Stepwise changes to a nanobody against a HicB-like antitoxin

The target was a bacterial protein containing a HicB-like antitoxin domain.

Target sequence: MKTLNDYMKMSYRMEIVEDKDEGGYVVSYPDLPGCITCGKTIEDAVVNAVDAKKAWIEAALEEGIEIHEPDNLEDYLQMSSTFLHC

Starting nanobody, numbered sequentially along the chain: EVQLVESGGGVVQPGGSLRLSCAASGFTFSDAPMYWYRQAAGIERELIASILKSGRPVYVDSVKGRFTISRDNSENTMYLQMNSLRAEDTGLYYCAAMDFVDDRASYYWGQGTLVTVSS

This is the structural model for those sequences.
Amino acid sequence: MKTLNDYMKMSYRMEIVEDKDEGGYVVSYPDLPGCITCGKTIEDAVVNAVDAKKAWIEAALEEGIEIHEPDNLEDYLQMSSTFLHC
Amino acid sequence: EVQLVESGGGVVQPGGSLRLSCAASGFTFSDAPMYWYRQAAGIERELIASILKSGRPVYVDSVKGRFTISRDNSENTMYLQMNSLRAEDTGLYYCAAMDFVDDRASYYWGQGTLVTVSS
Repeated sequence: MKTLNDYMKMSYRMEIVEDKDEGGYVVSYPDLPGCITCGKTIEDAVVNAVDAKKAWIEAALEEGIEIHEPDNLEDYLQMSSTFLHC
Repeated sequence: EVQLVESGGGVVQPGGSLRLSCAASGFTFSDAPMYWYRQAAGIERELIASILKSGRPVYVDSVKGRFTISRDNSENTMYLQMNSLRAEDTGLYYCAAMDFVDDRASYYWGQGTLVTVSS
């Protein structure tokens, strides 16, 4: 069984979107549904999102809710040999 | 002590409406992002709507146009107005909240209220 520390070591992608209408930034984690927060600046939004990730995972573990694992970072960043000669 | 208590669930026919309430206590409600989830039998709990501190709602596609999330900070209560209900909306509906205190976040779940949509 994975622990909080195990999940916190995983590379969960953040999605950050500027809210042009209301101002500020909304941050979500695609692989942690419901882990959504915001901040007035991008810095505040990211700090809030990191705290939110820990809190969400802690609560999910306590409730026995399935926690999805993110895509492998290496697979995401992988480049083909044809692009290595740019 | 943080408490989230859902109410308003029941049995309704397809096409009907229900209004769910989530009464909150034990944290600064007006500062907290709030969420609605649902869980059908044999399916993992899914986020369906959220409402940020600003009052901005966010919905998943399956409920857009049918459900309306709102909050009343004077009553420490979040609502979910559900219209045009379908059989696939049947499930337990949970509210959740994120509370930021002393640079730490905590995430809380309610106990759920049952919605049954059947003919």

All structures and binding outcomes here came from computer predictions, and none was measured.

The first step changed the binder's Ser54 to Tyr in CDR2 and Tyr107 to Phe in CDR3. Ser54 had no consistent partner, while Tyr107 lay against the target's helical residues Ala55, Trp56 and Ala59 and hydrogen bonded to the backbone of its Gly34. Predicted binding was essentially unchanged, so the starting design remained the parent, the best design so far. Phe107 kept the helix contacts without the hydrogen bond, and Tyr54 only grazed target Glu22. This suggested that the hydroxyl at 107 was dispensable, although new packing by the binder's Tyr35 and Phe100 may have offset its loss.

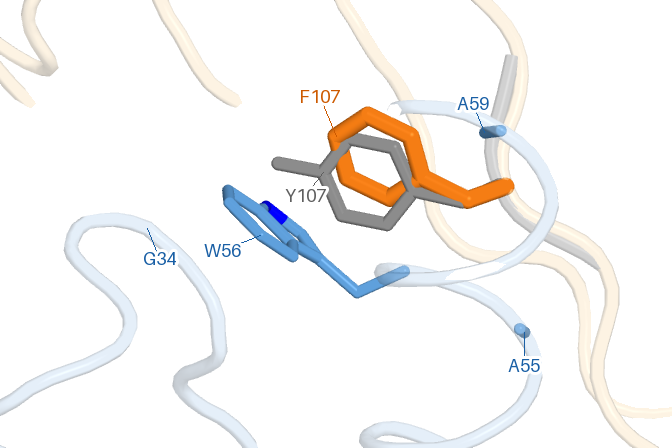
Binder Tyr107 to Phe beside target Gly34, Ala55, Trp56 and Ala59, with the old side chain gray, the new one orange and target residues blue. Throughout, dashed lines are the polar contacts of just the one model drawn; some don't hold up in repeat predictions, and the text doesn't count them.

Next, the binder's Pro33 went to Trp in CDR1 and Val58 to Ile in CDR2. Pro33 had brushed Ile36 and Thr37 on a target strand, and Val58 had made no lasting contact. The variant was predicted to bind worse and was dropped. Trp33 covered target Ile36, Thr37 and Cys38, while Ile58 stayed out of the interface. Elsewhere, binder Leu52 came away from target Val26 and Cys38, and binder Tyr37 lost its hydrogen bond to target Trp56. The bulky indole may have gained its contacts at its neighbors' expense.

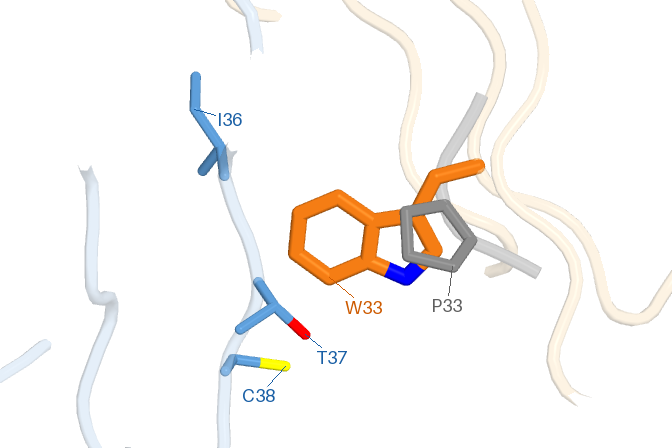
Binder Pro33 to Trp, with target Ile36, Thr37 and Cys38.

The third step changed Ala105 to Phe and Tyr107 to Gly in the binder's CDR3. Ala105 had rested on target Asp51, along the same helix that Tyr107 covered. Together they were predicted to diminish binding greatly, and neither was kept. The variant could not be placed reliably, so its contacts were unknown. Glycine would have removed a broad packing surface, and phenylalanine may have been too large for the alanine's space.

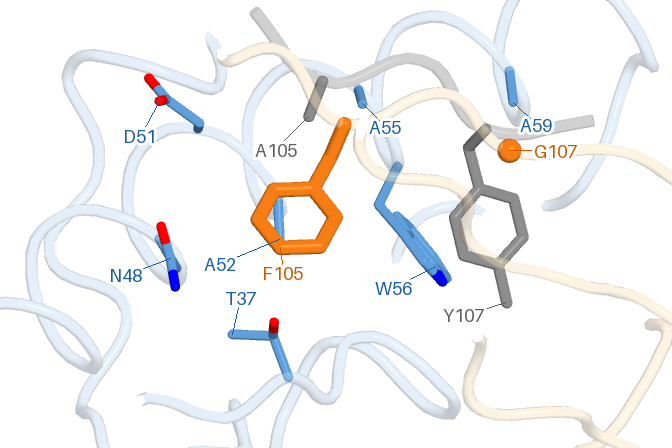
Binder Ala105 to Phe and Tyr107 to Gly, with target Thr37, Asn48, Asp51, Ala52, Ala55, Trp56 and Ala59.

The binder's Arg56 to Asn, in CDR2, was then paired with Asp103 to Leu, in CDR3. Arg56 had formed salt bridges with target Asp19 and Asp21, and Asp103 had sat at the edge of target Asp51. This design was predicted to bind worse, leaving the parent in place. No dependable binding geometry emerged. A short, neutral asparagine could not make those salt bridges, but an exposed leucine at 103 could equally have been the problem.

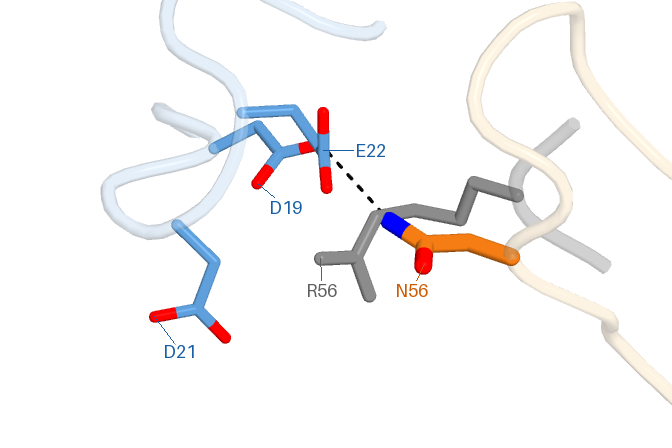
Binder Arg56 to Asn, with target Asp19, Asp21 and Glu22.

Step five changed binder Asp103 to Gly and Tyr107 to Phe, altering the residue that skimmed target Asp51 and the one bonded to target Gly34. The pair was predicted to diminish binding and was set aside. Gly103 remained marginal, and Phe107 held on to the helix. Binder Tyr35 gained contacts with target Gly34 and Ile36, while CDR2 lost packing against target Cys38 and Asp19. These mixed shifts did not clearly explain the result, though glycine may have made CDR3 too flexible.

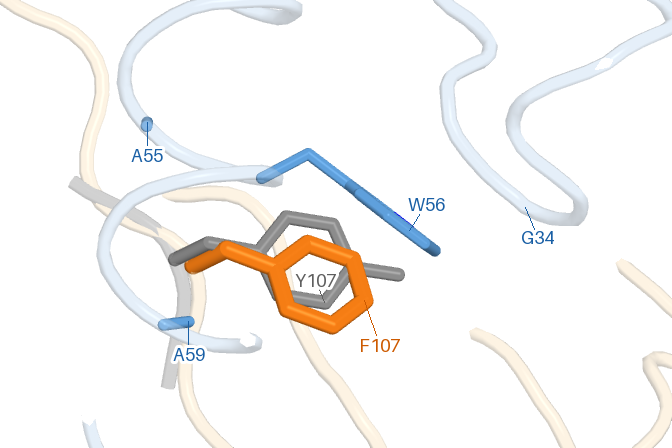
Binder Tyr107 to Phe, with target Gly34, Ala55, Trp56 and Ala59.

In the sixth step, Leu52 to Tyr in the binder's CDR2 accompanied Tyr107 to Phe. Leu52 had leaned on target Val26 and Cys38, and Tyr107 on the helix. The variant was predicted to bind far worse and was discarded. It had no trustworthy placement on the target. Since Phe107 had been tolerated in the first step, suspicion fell on Tyr52, whose long, rigid ring may not have fitted where leucine did.

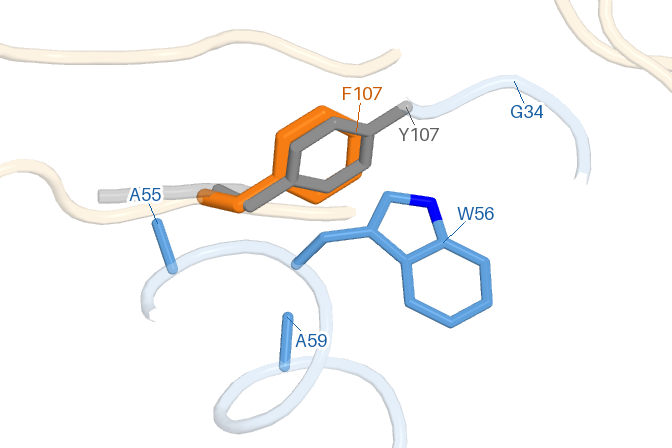
Target Gly34, Ala55, Trp56 and Ala59 around the binder's Tyr107 to Phe change.

The seventh step removed two binder hydroxyls, changing Tyr35 to Phe in CDR1 and Tyr107 to Phe. The tyrosines had hydrogen bonded to the target backbone at Ile36 and Gly34, respectively. This was predicted to boost binding, and the variant became the parent. Phe35 packed against target Gly34 and Ile36, and Phe107 stayed on the helix. Binder Met98 and Phe100 gained contacts with target Cys35 and Thr37, respectively, although binder Leu52 and Arg56 lost some packing. A close nonpolar fit along the strand may have been worth more than the hydrogen bonds. The earlier Phe107 variants pointed toward Phe35 as the helpful change, but it was never tested alone.

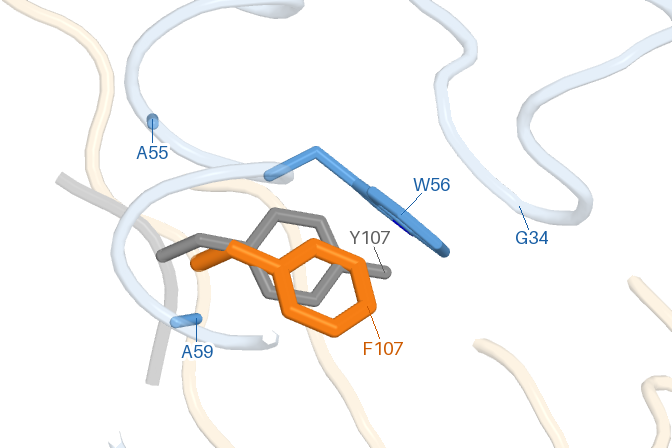
The binder's Tyr107 to Phe change near target Gly34, Ala55, Trp56 and Ala59.

On this new parent, binder Leu52 went to Thr and Phe107 to Leu. Leu52 now only skimmed target Val26 and Ile36, whereas Phe107 lay across target Ala55, Trp56 and Ala59. The changes were predicted to diminish binding sharply and were not retained. There was no reliable complex to inspect. Leucine may have been a poor substitute for a flat ring on the helix, and threonine also offered less nonpolar surface at 52.

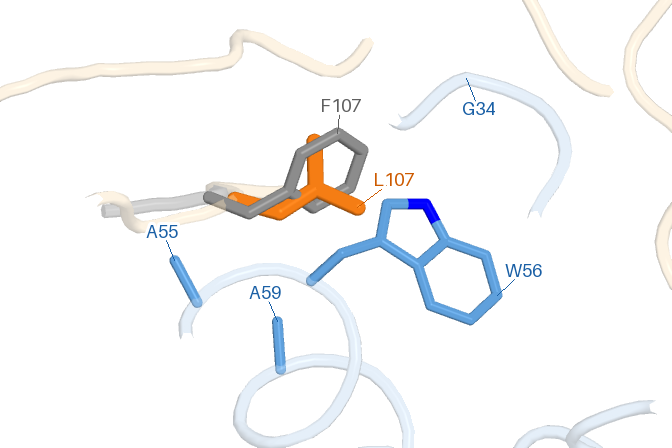
Binder Phe107 to Leu, overlaid on the parent's pose, with target Gly34, Ala55, Trp56 and Ala59.

Step nine changed the binder's Pro33 to Leu and, in CDR3, Arg104 to Pro. The old residues had made only glancing contact, with target Ile36 and Asp51 respectively. The result was predicted to bind much worse, so the parent stood. Its position on the target was uncertain, and such faint original contacts explained little. Proline restricts the backbone and may have bent CDR3 away from a useful shape, though Leu33 could also have contributed.

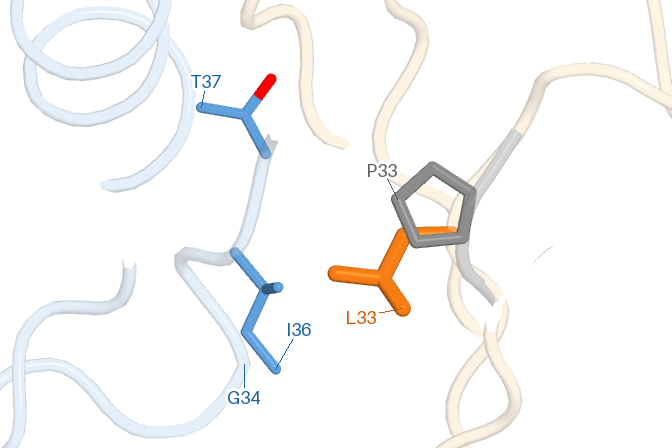
Binder Pro33 to Leu, overlaid on the parent's pose, with target Gly34, Ile36 and Thr37.

Then came Arg104 to Tyr with Phe107 to Gly, replacing a binder residue at the fringe of target Asp51 and the ring seated on the target helix. This variant was predicted to bind far worse and was also dropped. No credible arrangement of the complex was found. Both designs with Gly107 had now fared badly, consistent with a need for the ring that an aromatic residue elsewhere in CDR3 could not meet.

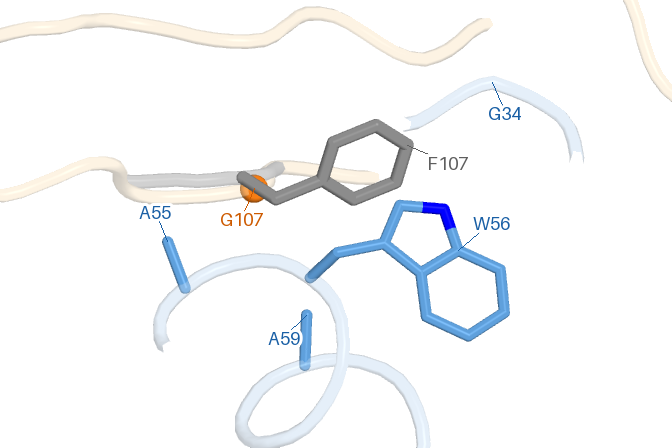
Binder Phe107 to Gly, overlaid on the parent's pose, with target Gly34, Ala55, Trp56 and Ala59.

Step eleven changed Phe29 to Ile and Pro33 to Phe in the binder's CDR1. Phe29 had no regular contact with the target, and Pro33 just reached target Ile36. The design was predicted to bind better, and both changes were carried forward. Phe33 spread over target Ile36, Thr37 and Cys38, while Ile29 remained outside the interface. Binder Tyr37 lost its hydrogen bond to target Trp56, and binder Leu47 its packing on target Gly34. Added strand coverage seemed the likeliest benefit, although an indirect effect of Ile29 could not be excluded. Tryptophan had reached the same residues on an earlier parent without a gain, so ring size or the surrounding residues probably mattered.

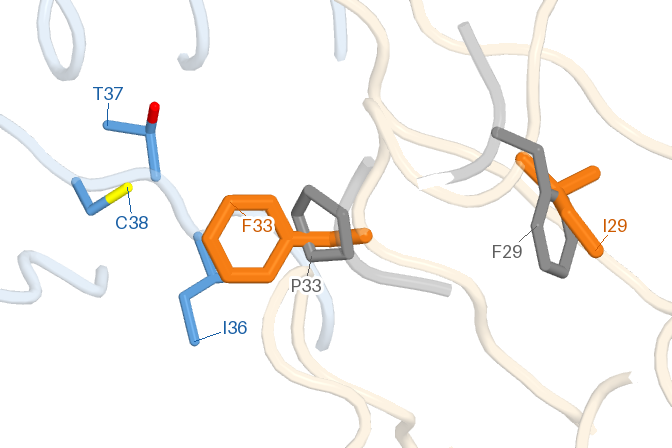
Binder Pro33 to Phe and Phe29 to Ile, with target Ile36, Thr37 and Cys38.

The following step changed binder Arg56 to Asp and Ala105 to Gly. In the parent, Arg56 paired with target Asp19 and Asp21, while Ala105 nestled against target Asp51 and Ala52 and bonded to Asp51 through its own backbone. The combination was predicted to diminish binding severely and was rejected. The new contacts could not be established. Aspartate would have faced like charges, and glycine would have given up a packing methyl group and loosened the loop, so either could have been responsible.

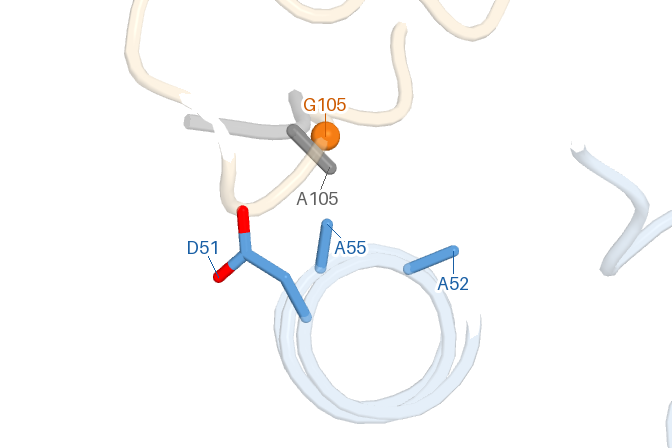
Binder Ala105 to Gly, overlaid on the parent's pose, with target Asp51, Ala52 and Ala55.

Step thirteen changed Ser54 to Ala and Arg56 to Trp in the binder's CDR2. Ser54 by now rested against target Glu22, close to the salt bridges made by Arg56. The variant was predicted to bind about as well as the parent, which was retained. Ala54 made only light contact with Glu22, the new tryptophan found no stable partner, and binder Phe100 left target Asn48. The salt bridges therefore appeared dispensable here. The earlier losses with changes at 56 may have owed more to the accompanying changes or, with aspartate, to repulsion.

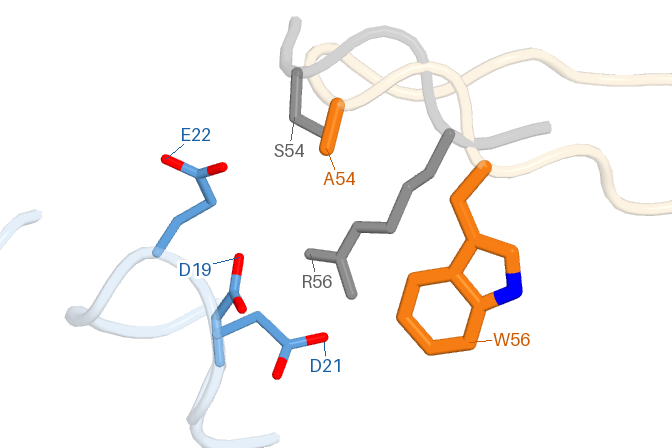
Binder Arg56 to Trp and Ser54 to Ala, with target Asp19, Asp21 and Glu22.

Next, Phe33 to Pro and Phe35 to Tyr restored two of the binder's starting residues. Between them, the phenylalanines had covered target Gly34, Ile36, Thr37 and Cys38. The reversal was predicted to bind far worse and was not adopted. Pro33 made no persistent contact, while Tyr35 touched target Gly34 and regained its bond to the Ile36 backbone. Binder Tyr37 also recovered its bond to target Trp56, but binder Met98 lost target Cys35 and Trp56, and binder Ser54 lost Glu22. The restored hydrogen bonds apparently could not replace the packing. Because Ile29 was still present, this supported the value of the two phenylalanines as a pair.

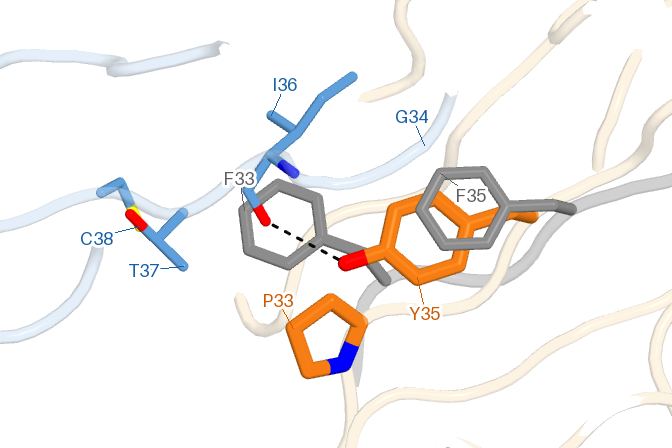
Binder Phe35 to Tyr and Phe33 to Pro, with target Gly34, Ile36, Thr37 and Cys38.

In step fifteen, binder Ser54 went to Asn and Phe107 to Val. The serine had contacted target Glu22, and the ring had covered target Ala55, Trp56 and Ala59. These changes were predicted to diminish binding greatly, and the parent stayed. The modelled complex was too uncertain to read. Short, branched valine probably could not span the helix surface, in line with the leucine and glycine variants, although each of these designs carried a second change.

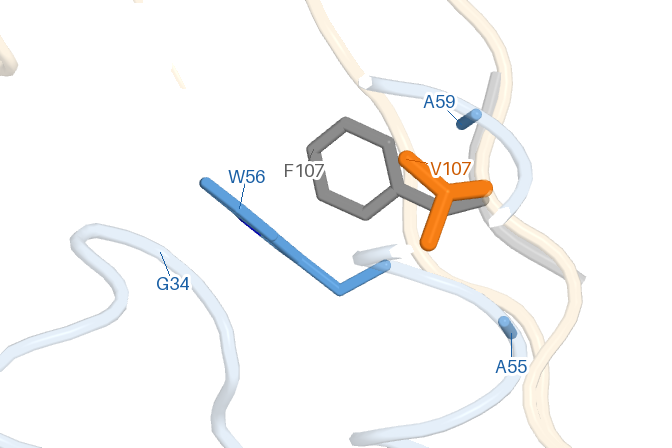
Binder Phe107 to Val, overlaid on the parent's pose, with target Gly34, Ala55, Trp56 and Ala59.

Step sixteen changed the binder's Ser54 to Tyr and Asp103 to Ser. Ser54 had sat against target Glu22, and Asp103 had lightly touched target Asp51. The pair was predicted to boost binding, and both were kept. Tyr54 packed against Glu22 and Ser103 stayed at the margin of Asp51, so the contacts alone did not explain the gain. Serine may have eased repulsion between the aspartates without the flexibility of glycine or the greasiness of leucine. Tyrosine may have offered Glu22 a broader surface, though it had brought no evident gain in the first step.

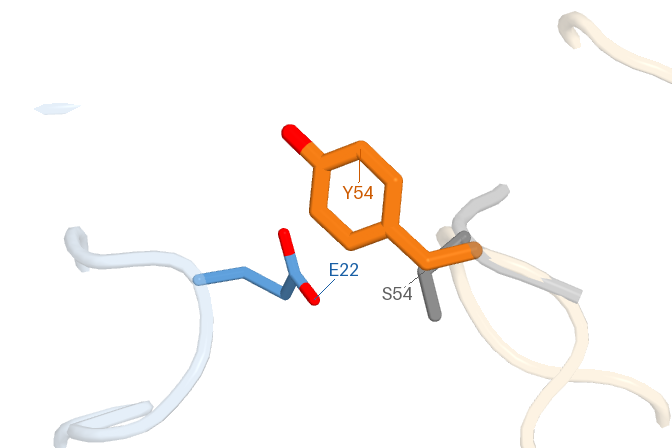
Binder Ser54 to Tyr, with target Glu22.

That variant was the best overall, carrying Phe29 to Ile, Pro33 to Phe, Tyr35 to Phe, Ser54 to Tyr, Asp103 to Ser and Tyr107 to Phe. It was predicted to bind far better than the starting nanobody, with moderate confidence in the modelled interface.

Final sequence: EVQLVESGGGVVQPGGSLRLSCAASGFTISDAFMFWYRQAAGIERELIASILKYGRPVYVDSVKGRFTISRDNSENTMYLQMNSLRAEDTGLYYCAAMDFVDSRASFYWGQGTLVTVSS

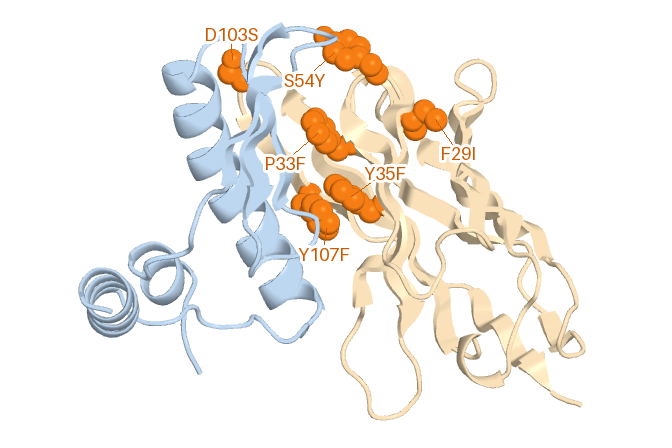
The whole final complex, with the target pale blue, the binder pale orange and the side chains that differ from the start as orange spheres.

Taken together, the predictions favored aromatic packing on two parts of this target. Phenylalanines at binder positions 33 and 35 covered the stretch from target Gly34 to Cys38, and a ring at 107, Phe or Tyr, covered target Ala55, Trp56 and Ala59. The binder's Met98, Phe100 and framework residues Tyr37, Glu44, Arg45, Leu47 and Trp109 also lined the interface but were never varied. Around the rings, the favored binder had leucine at 52, a small alanine at 105, tyrosine at 54 and a neutral, polar serine at 103. Arginine at 56 complemented target Asp19 and Asp21 but seemed replaceable.

Since all changes came in pairs, the warnings were less certain for any single residue. The predictions disfavored designs with a nonaromatic residue at 107, Trp or Leu at 33, Tyr or Thr at 52, Asp or Asn at 56, Leu at 103, Phe at 105, or a new glycine or proline in CDR3. They also argued against giving up packing on the target strand to recover hydrogen bonds.